# Substitutions in an antibody against a four helix bundle protein

The target is a four helix bundle protein from a Gemmatimonadaceae bacterium, possibly one domain of it.

Target sequence: MADFKKLLVWQKAHATALDAHRIGGRIRGANHSTLRHQIIKSAMSVPANIVEGSGHQSAREFSRFLRMALNSTTELEYQILTAKDLRVLPESGSLTLLSQIIEVRKMIYGLMRYLSSRAAAGEKPENPRATRLN

Starting antibody Fv, its heavy (HC) and light (LC) chains each numbered sequentially: VH: QVQLVQSGAEVKKPGSSVKVSCKASGYDFLNNPIHWVRQAPGQGLEWIGWILPIFGYTEYNEKFKGKATITADESTNTAYMELSSLRSEDTAVYYCARVDPGTHDTYWGQGTLVTVSS VL: DIQMTQSPSTLSASVGDRVTITCRSSQSLIDEFGDNLLEWYQQKPGKAPKLLIYKASNLQSGVPARFSGSGSGTEFTLTISSLQPDDFATYYCFQGRSHPYTFGQGTKVEVK

Predicted structure:
């Protein structure tokens, strides 16, 4: 297996997960503990899917896990916006996490462009879920 | 600065093989795909394939499967393309090119002329 | 395979002219994220290609603002608003939507 620690997209996703743990811990109110845990879980799912994909020997399988990581960035974005709108996460922390998510998302998109095996399928594009919100 | 330096021009006989090198510097070789593109004399550009060096993943244009073999060596930051069973129609300039998946920055090697003649 | 067809094949122009090059693809170049995976390259004799435009309309860093790209789906245009002496070259469109990746046949822009 390739060493995922050398993979730049993993390094950026891992840093985002650590920052989400640090910043998400600032969510106040006992009635918001579920949202805090959801933010941390979604943020950690991004690098986890990248690591899982890196264990495969095919570009097609890696691309599949990158799509799962991409979907997790969308869930995380929603949760951060929710925390910001509920005023349970500081604005600066929210903006920092959103900026990191956008960077990670751009890197995932760039790699998926190369790894998608569209030539063999000749398929029409499907409507991507939350990725259309760029 | 980002640089891709290719090996020098080659003159080969039909039926032989050639291995073109593309040495990368000034960027993260492992995390950036390298493409190979050819241009026959007076002709347009034709995509051969790519490699992602960190995993060794390759994708080939079907036209070049069995003709081209793309590899990468992390220890020297060098990509290779080997062409086998050379024919006169394989005479072309062969380019390597790097694309950053996130920023779309692209850089091209200077090209390697491979001439196949009897 | 996605065929890429450029028009015209050759274009004679003078410094200061507005130049328009068209590229048509046999299939939509819009990916599952809504991006048009179409690039424009410039190539001068004896030199490697240089990227001008990515994702149909985004100007690459360091490329003069006189270059612009437009279009979506299957029809795309490269425009040079005021041709400069440095712009006499061959231009290629390229699709990165589906393997095998393919180039247009090229458009040579030459001195009138």
């Amino acid at each position: 297996m390739a060493d995922f620690k050398k993979l730049l997209v993993w390094q950026k996703a891992h840093a985002t997960a650590l920052d989400a743990h640090r910043i998400g811990g600032r969510i106040r109110g006992a009635n918001h503990s579920t949202l805090r845990h959801q933010i941390i879980k979604s943020a950690m799912s991004v690098p986890a899917n990248i690591v899982e994909g890196s264990g495969h020997q095919s570009a097609r399988e890696f691309s599949r896990f990158l799509r799962m990581a991409l979907n997790s960035t969308t869930e995380l974005e929603y949760q951060i916006l929710t925390a910001k709108d509920l005023r349970v996460l500081p604005e600066s922390g929210s903006l920092t996490l959103l900026s990191q998510i956008i960077e990670v998302r751009k890197m995932i998109y760039g790699l998926m462009r190369y790894l998608s095996s569209r030539a063999a399928a000749g398929e029409k594009p499907e409507n991507p879920r939350a990725t259309r919100l760029n | 600065q980002v640089q891709l330096v290719q090996s020098g021009a080659e003159v080969k006989k039909p039926g032989s093989s050639v291995k073109v090198s593309c040495k990368a510097s000034g960027y993260d070789f492992l995390n950036n795909p390298i493409h190979w593109v050819r241009q026959a004399p007076g002709q347009g550009l034709e995509w051969i394939g790519w490699i992602l060096p960190i995993f060794g993943y390759t994708e080939y244009n079907e036209k070049f499967k069995g003709k081209a073999t793309i590899t990468a060596d992390e220890s020297t930051n060098t990509a290779y393309m080997e062409l086998s069973s050379l024919r006169s129609e394989d005479t072309a300039v062969y380019y390597c090119a790097r694309v950053d998946p996130g920023t779309h920055d692209t850089y091209w090697g200077q090209g390697t002329l491979v001439t196949v003649s009897s | 395979d996605i065929q890429m067809t450029q028009s015209p094949s050759t274009l004679s122009a003078s410094v200061g002219d507005r130049v328009t090059i068209t590229c048509r693809s046999s299939q939509s170049l819009i990916d599952e994220f809504g991006d048009n995976l179409l690039e424009w390259y410039q190539q001068k004799p004896g030199k490697a290609p240089k990227l001008l435009i990515y994702k149909a309309s985004n100007l690459q860093s360091g490329v003069p603002a006189r270059f612009s790209g437009s279009g979506s789906g299957t029809e795309f245009t490269l425009t040079i608003s005021s041709l400069q002496p440095d712009d006499f070259a061959t231009y290629y469109c390229f699709q990165g939507r589906s393997h095998p990746y393919t180039f247009g046949q090229g458009t040579k822009v030459e001195v009138k």

Every structure and binding effect described here is predicted by computation, not measured.

## Candidate 1

Problem: What happens to predicted affinity when HC N31Y and HC L52Y enter the starting design, our first template?

Solution: It falls sharply. In the template, HC N31 (CDR-H1) hydrogen-bonds to the backbone of target K6 and L8 and packs against L7 and L8, while HC L52 (CDR-H2) grazes target L115. The candidate has no reliable binding pose. Tyrosine may be too bulky at either site, but the two effects cannot be separated.

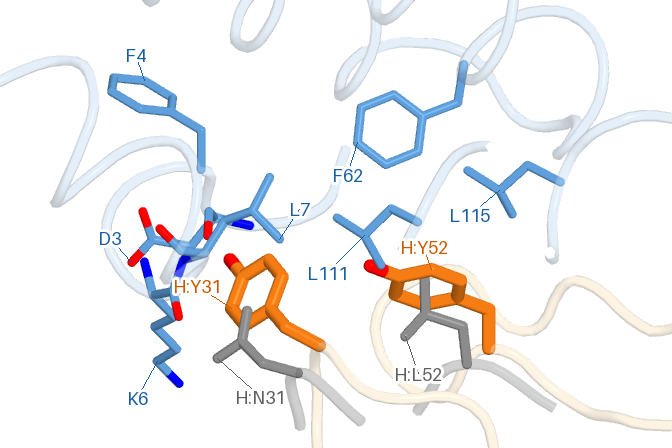
HC N31Y and L52Y overlaid on the template's pose near target K6, L7 and L115, with old side chains gray, new ones orange and target residues blue. Dashes in these pictures mark polar contacts in a single prediction; only those that persist from model to model count as bonds in the text.

## Candidate 2

Problem: How do HC L30I and HC Y57A alter modelled recognition of the target?

Solution: Recognition worsens. HC L30 (CDR-H1) rests on target K6. HC Y57 (CDR-H2) hydrogen-bonds to the backbone of target H56 and covers S58, A59, F62 and L115. The candidate's placement is uncertain. Alanine probably leaves that broad patch bare, though isoleucine's different branching could also contribute.

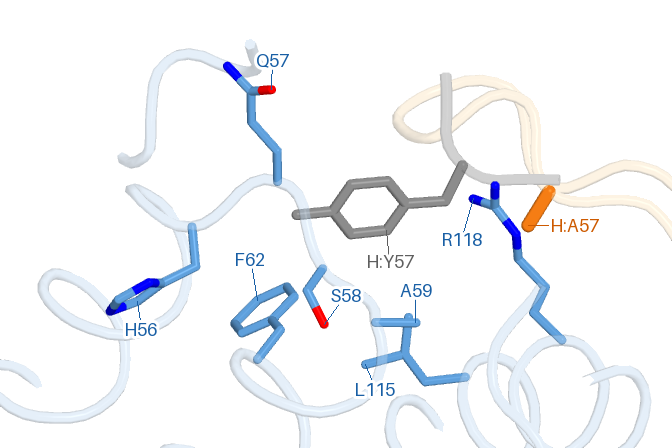
HC Y57A with target H56, S58, A59, F62 and L115.

## Candidate 3

Problem: Suppose HC L52R were present. Would the antibody be a poorer predicted binder?

Solution: Yes, a much poorer one. HC L52 only brushes target L115, yet replacing it is enough to leave no dependable pose. A long, charged side chain presumably fits badly beside this hydrophobic part of the helix, or disturbs CDR-H2 itself.

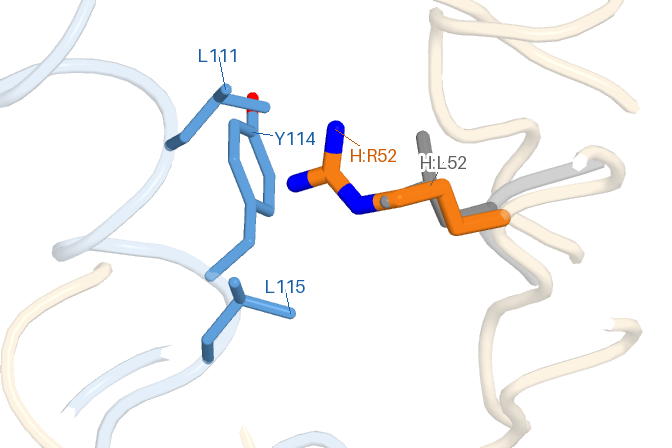
HC L52R overlaid on the template's pose near target L111, Y114 and L115.

## Candidate 4

Problem: Do HC P33G and LC L37H weaken or strengthen the predicted grip on the target?

Solution: They weaken it greatly. HC P33 (CDR-H1) lies against target Y114, and LC L37 (CDR-L1) against neighbouring R113. The candidate cannot be positioned with confidence. Glycine removes a nonpolar surface and histidine makes another more polar, so either could undermine the hold on this helix.

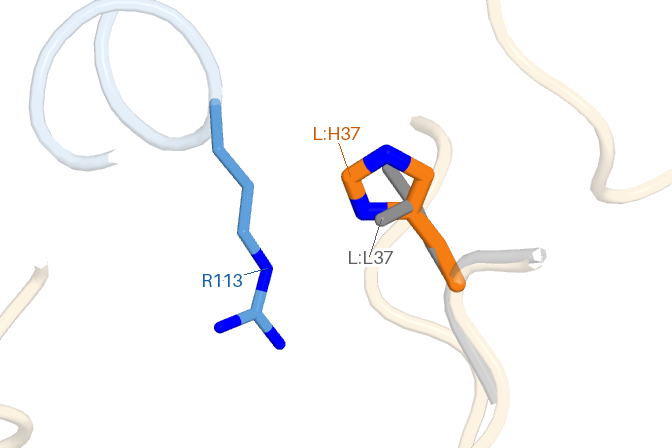
LC L37H overlaid on the template's pose beside target R113.

## Candidate 5

Problem: What happens to computed affinity when HC N31F and LC G96Q are introduced?

Solution: It drops steeply, and no convincing pose emerges. Phenylalanine cannot make the side-chain hydrogen bonds that asparagine offers the backbone of target K6 and L8. Glutamine adds bulk in CDR-L3, where LC G96 just reaches target R113. Both aromatics tried at HC 31 fare badly, but each comes with a second substitution.

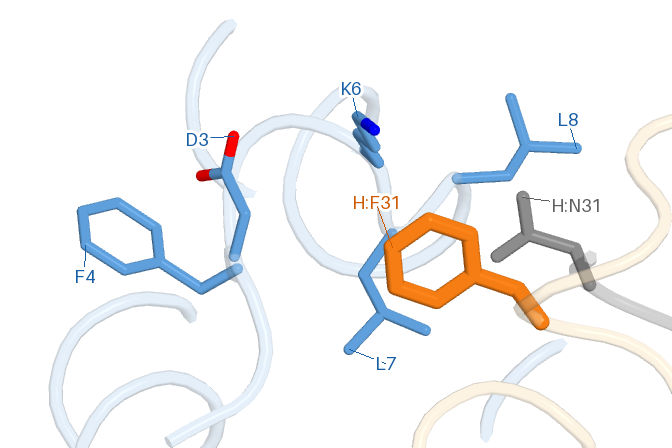
HC N31F overlaid on the template's pose near target K6, L7 and L8.

## Candidate 6

Problem: How do HC P33N and LC I30N change predicted recognition?

Solution: Recognition worsens, and the binding mode becomes unclear. Asparagine puts a polar amide where HC P33 meets the ring of target Y114, probably a poorer match. LC I30 (CDR-L1) has no consistent target contact, but it may support its loop and so could share responsibility.

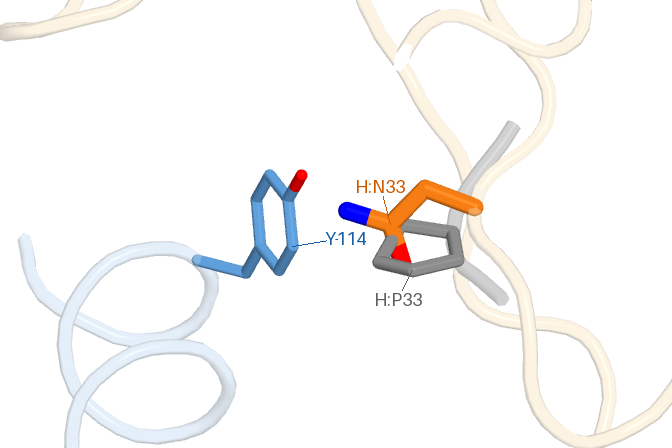
HC P33N beside target Y114.

## Candidate 7

Problem: With LC F94R, would the antibody be expected to bind more poorly?

Solution: Yes, far more poorly, with no trustworthy pose. LC F94 (CDR-L3) makes no lasting contact with the target, so lost contacts do not explain this. The ring may support the antibody's own structure, and a positive charge near target R113 may be unwelcome.

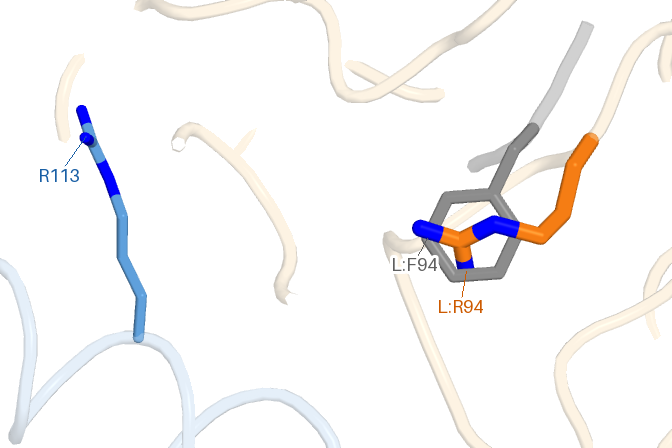
LC F94R with target R113.

## Candidate 8

Problem: Does HC P33Y loosen or tighten the modelled grip?

Solution: It loosens it drastically. The compact proline fits against target Y114, whereas the tyrosine version finds no settled pose. Since this substitution comes alone, a fair inference is that the space beside Y114 cannot take a large aromatic ring.

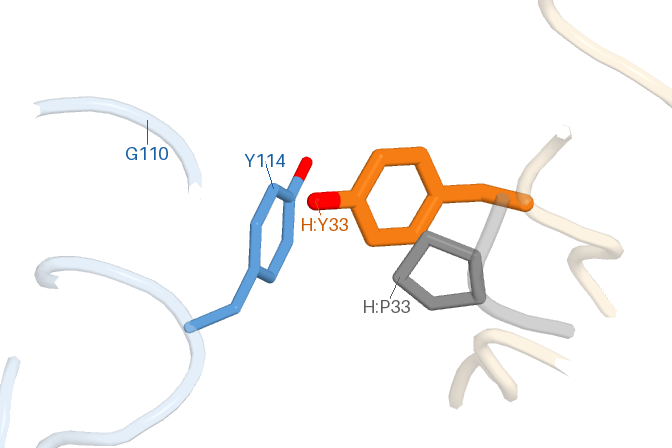
HC P33Y with target G110 and Y114.

## Candidate 9

Problem: What do HC Y57F and LC E39D do to predicted affinity?

Solution: Affinity rises, and this candidate becomes the template. The pose shifts, and HC F57 keeps target A59 and L115 but gives up S58, F62 and the hydrogen bond to H56. LC 39 (CDR-L1) has no persistent target contact as either glutamate or aspartate. The hydroxyl at HC 57 thus appears dispensable, but the contacts do not explain the gain or show which substitution supplies it.

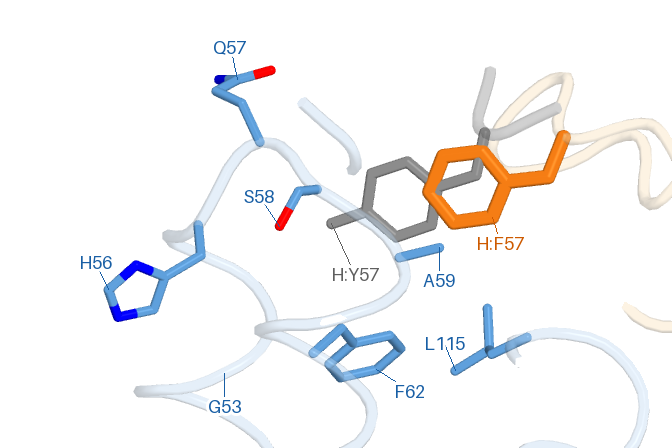
HC Y57F with target H56, S58, A59, F62 and L115.

## Candidate 10

Problem: How do HC F55M and LC F33Y affect computed recognition?

Solution: Recognition is essentially unchanged, and the template stays. In a shifted pose, HC M55 (CDR-H2) retains the phenylalanine's contacts with target A2 and F62 and trades L7 for S54. LC Y33 (CDR-L1) keeps target Y109 and adds L70 and P128, while LC D31 gains a hydrogen bond to Y109. Both sites seem tolerant of similar side chains, and the added contacts bring no net benefit.

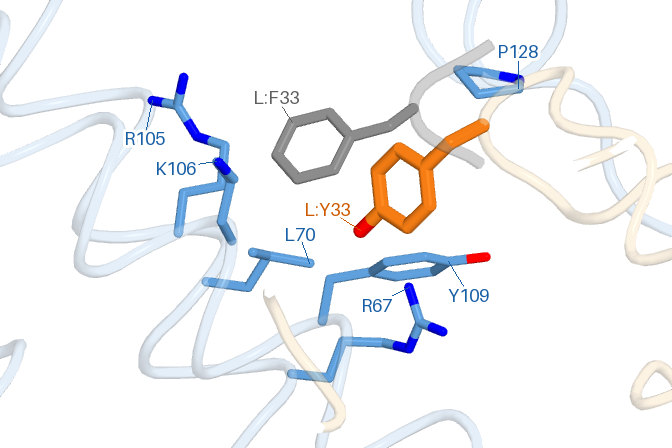
LC F33Y with target L70, Y109 and P128.

## Candidate 11

Problem: Suppose HC L52I and LC Y101R were present. Would predicted binding be poorer?

Solution: Yes, much poorer, and the complex has no well-defined pose. In this template, HC L52 skims target L111, and LC Y101 (CDR-L3) lightly touches target R113 and Y114. Arginine could be repelled by R113, while isoleucine branches closer to the backbone and could distort CDR-H2. Neither cause is isolated.

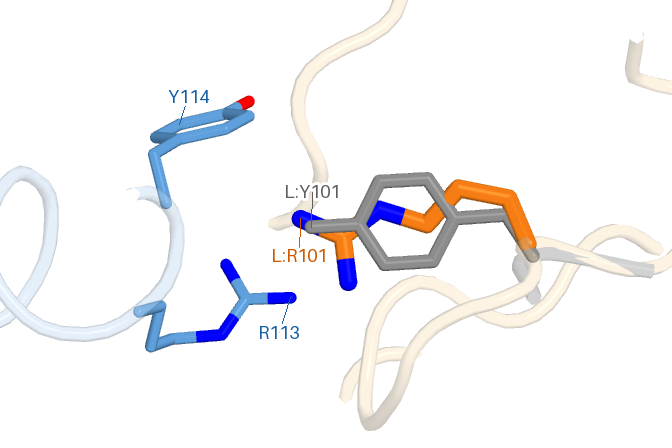
LC Y101R overlaid on the template's pose near target R113 and Y114.

## Candidate 12

Problem: Does HC I54R weaken or strengthen the expected hold on the target?

Solution: It weakens it severely. HC I54 (CDR-H2) nestles against target K6 and L7, and with arginine no credible pose remains. The likely reason is that a compact hydrophobic contact is lost while a positive charge arrives beside the lysine.

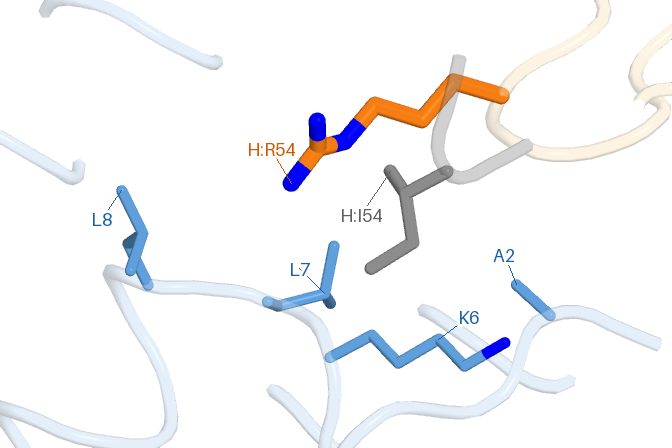
HC I54R with target A2, K6, L7 and L8.

## Candidate 13

Problem: What happens to modelled affinity with HC W50Y and LC F33M?

Solution: It holds about steady, so neither substitution is kept. The pose moves, but HC Y50 (CDR-H2) packs against target Y114 as the tryptophan does and adds a hydrogen bond to its backbone. LC M33 takes over the phenylalanine's contact with target Y109. Preserved packing may explain the tie, and LC 33 apparently does not require a ring.

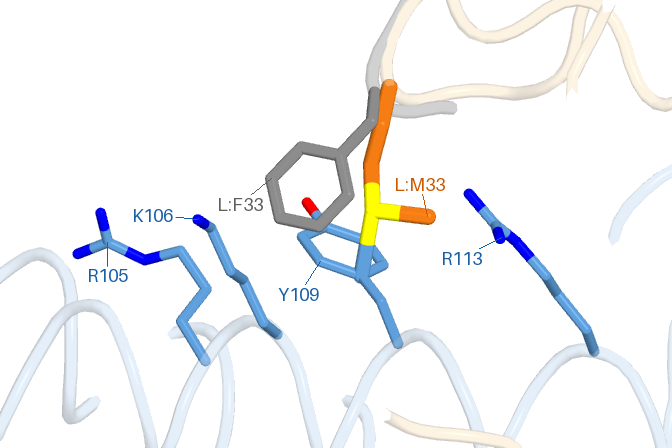
LC F33M with target K106, Y109 and R113.

## Candidate 14

Problem: How do LC R97G and LC S98Y alter predicted recognition?

Solution: Recognition improves, and both substitutions join the template. Previously, these CDR-L3 positions touch target A120 and A121, respectively. Now the backbone of LC G97 hydrogen-bonds to target R118, and LC Y98 lies against R118 and A119. As the pose shifts, HC G56 gains backbone hydrogen bonds with target T131, and HC F57 reaches A130. Removing a positive charge near R118 and offering it a ring could both help, though their shares are unknown.

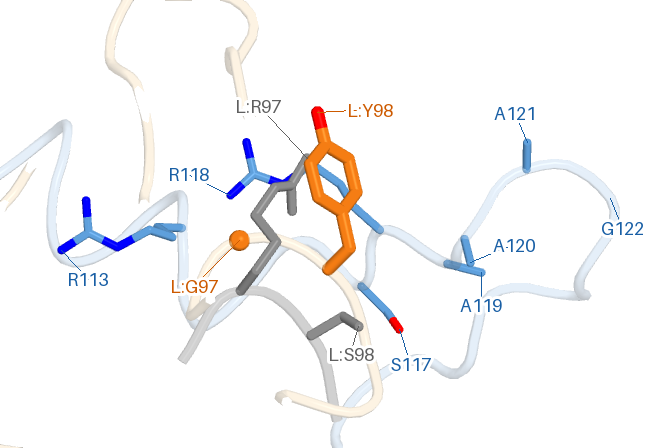
LC R97G and S98Y with target R118, A119, A120 and A121.

## Candidate 15

Problem: Would LC Y101D make the antibody a poorer binder in the model?

Solution: Yes, a far poorer one. The tyrosine's light contacts with target R113 and Y114 disappear, and aspartate forms no stable replacement despite the nearby arginine. In the altered pose, HC H35 loses a hydrogen bond to target Y114 and HC G56 loses those to T131, although HC F57 picks up S58 and F62. With both charges faring badly at LC 101, the ring probably helps shape the site around Y114.

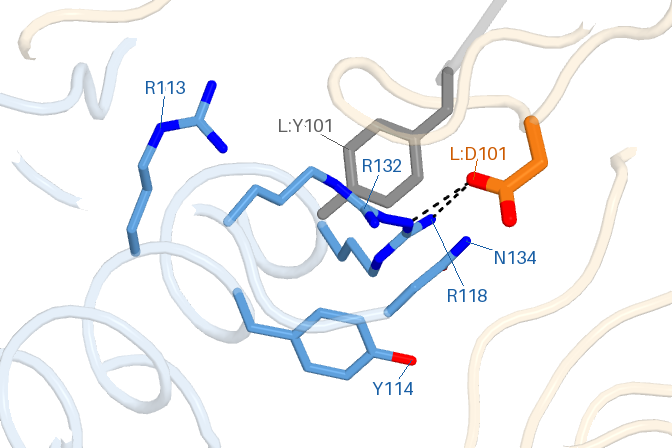
LC Y101D with target R113, Y114 and R118.

## Candidate 16

Problem: Is the computed grip weaker or stronger with HC I54T?

Solution: It is much weaker. Threonine touches target A2 instead of K6 and L7. The pose shifts, costing HC N31 its hydrogen bond to target L8 and HC G56 its bonds to T131. LC K55 also ends up near the like charge of target K106. New contacts from HC F57 to target S58 and LC E32 to target Y109 do not compensate. Since neutral threonine fares badly as arginine does, hydrophobic bulk seems to be what HC 54 needs.

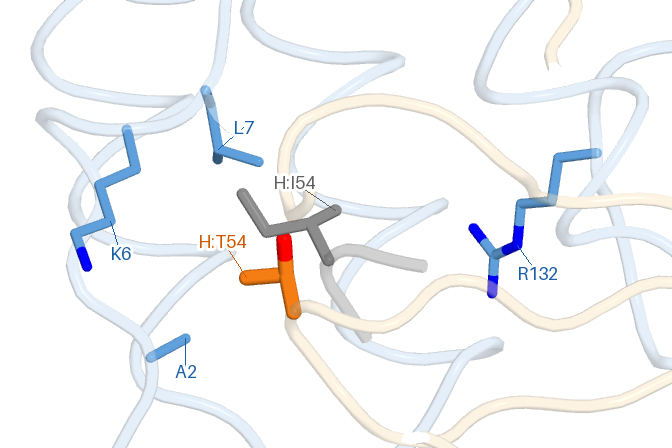
HC I54T with target A2, K6 and L7.

## Candidate 17

Problem: What happens to predicted affinity when HC P33I is introduced?

Solution: It rises, and the substitution is kept. Isoleucine packs against target Y114, as proline does. The pose adjusts so that the LC G96 backbone hydrogen-bonds to target R113 and HC F57 touches S58. The hydrogen bonds from HC H35 to target Y114 and from HC G56 to T131 are lost, so they appear inessential. Isoleucine plausibly fills the space better than proline or glycine, without asparagine's polarity or tyrosine's bulk.

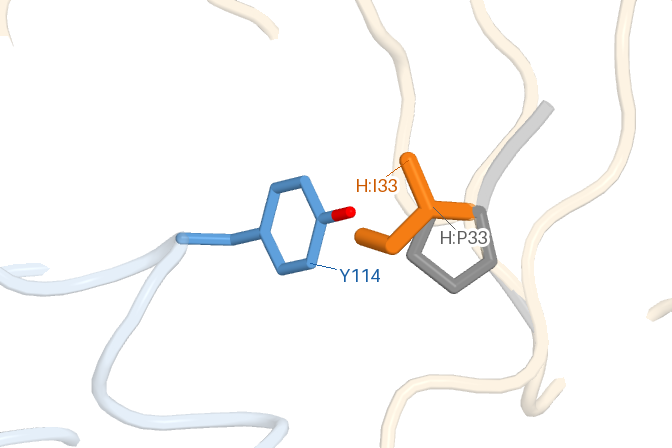
HC P33I beside target Y114.

## The resulting design

Candidate 17 is the best overall, with a confidently modelled interface and far better predicted binding than the start. It carries HC P33I and Y57F, and LC E39D, R97G and S98Y.

Final sequence: VH: QVQLVQSGAEVKKPGSSVKVSCKASGYDFLNNIIHWVRQAPGQGLEWIGWILPIFGFTEYNEKFKGKATITADESTNTAYMELSSLRSEDTAVYYCARVDPGTHDTYWGQGTLVTVSS VL: DIQMTQSPSTLSASVGDRVTITCRSSQSLIDEFGDNLLDWYQQKPGKAPKLLIYKASNLQSGVPARFSGSGSGTEFTLTISSLQPDDFATYYCFQGGYHPYTFGQGTKVEVK

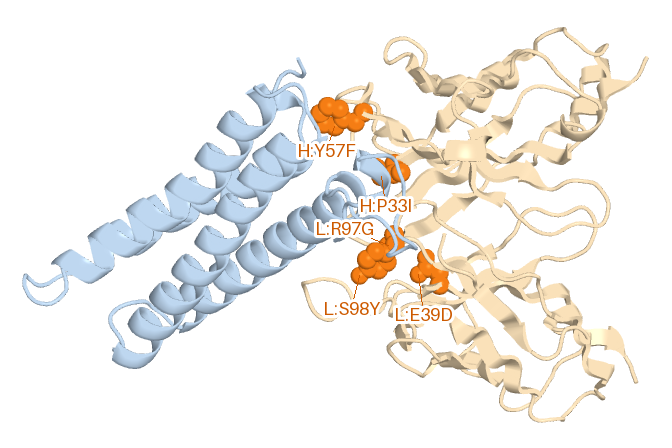
The whole final complex, with the target pale blue, the binder pale orange and side chains that differ from the start as orange spheres.

## What the target wants from a binder

Around target Y114, the predictions favor a medium-sized aliphatic side chain at HC 33, an aromatic one at HC 50 and histidine retained at HC 35, with HC P101 against nearby G110 and L111.

Near the target's N-terminus, they favor keeping HC N31 for hydrogen bonds to the K6 and L8 backbone, and hydrophobic HC I54 against K6 and L7. HC L30 also packs on K6, which forms a salt bridge with framework residue HC E74. A ring at HC 57 suits target A59 and L115, while HC 55 and LC 33 appear to accept several sizeable, largely nonpolar side chains.

The target's arginines are met by acids, backbone groups and packing. In the final model, LC E32 pairs with R67 and R118, and LC D39 with R113. The backbones of LC G96 and H99 hydrogen-bond to R113 and R118, respectively, and LC L37 and Y98 pack against the same two residues. Glycine at LC 97 is favored together with that tyrosine.

The predictions argue against arginine at HC 52, HC 54 or LC 94, threonine at HC 54, tyrosine at HC 33 and aspartate at LC 101. They also favor retaining HC L52, LC F94 and LC Y101, which touch the target little or not at all, yet whose replacement brings a large predicted loss in every candidate that tries it.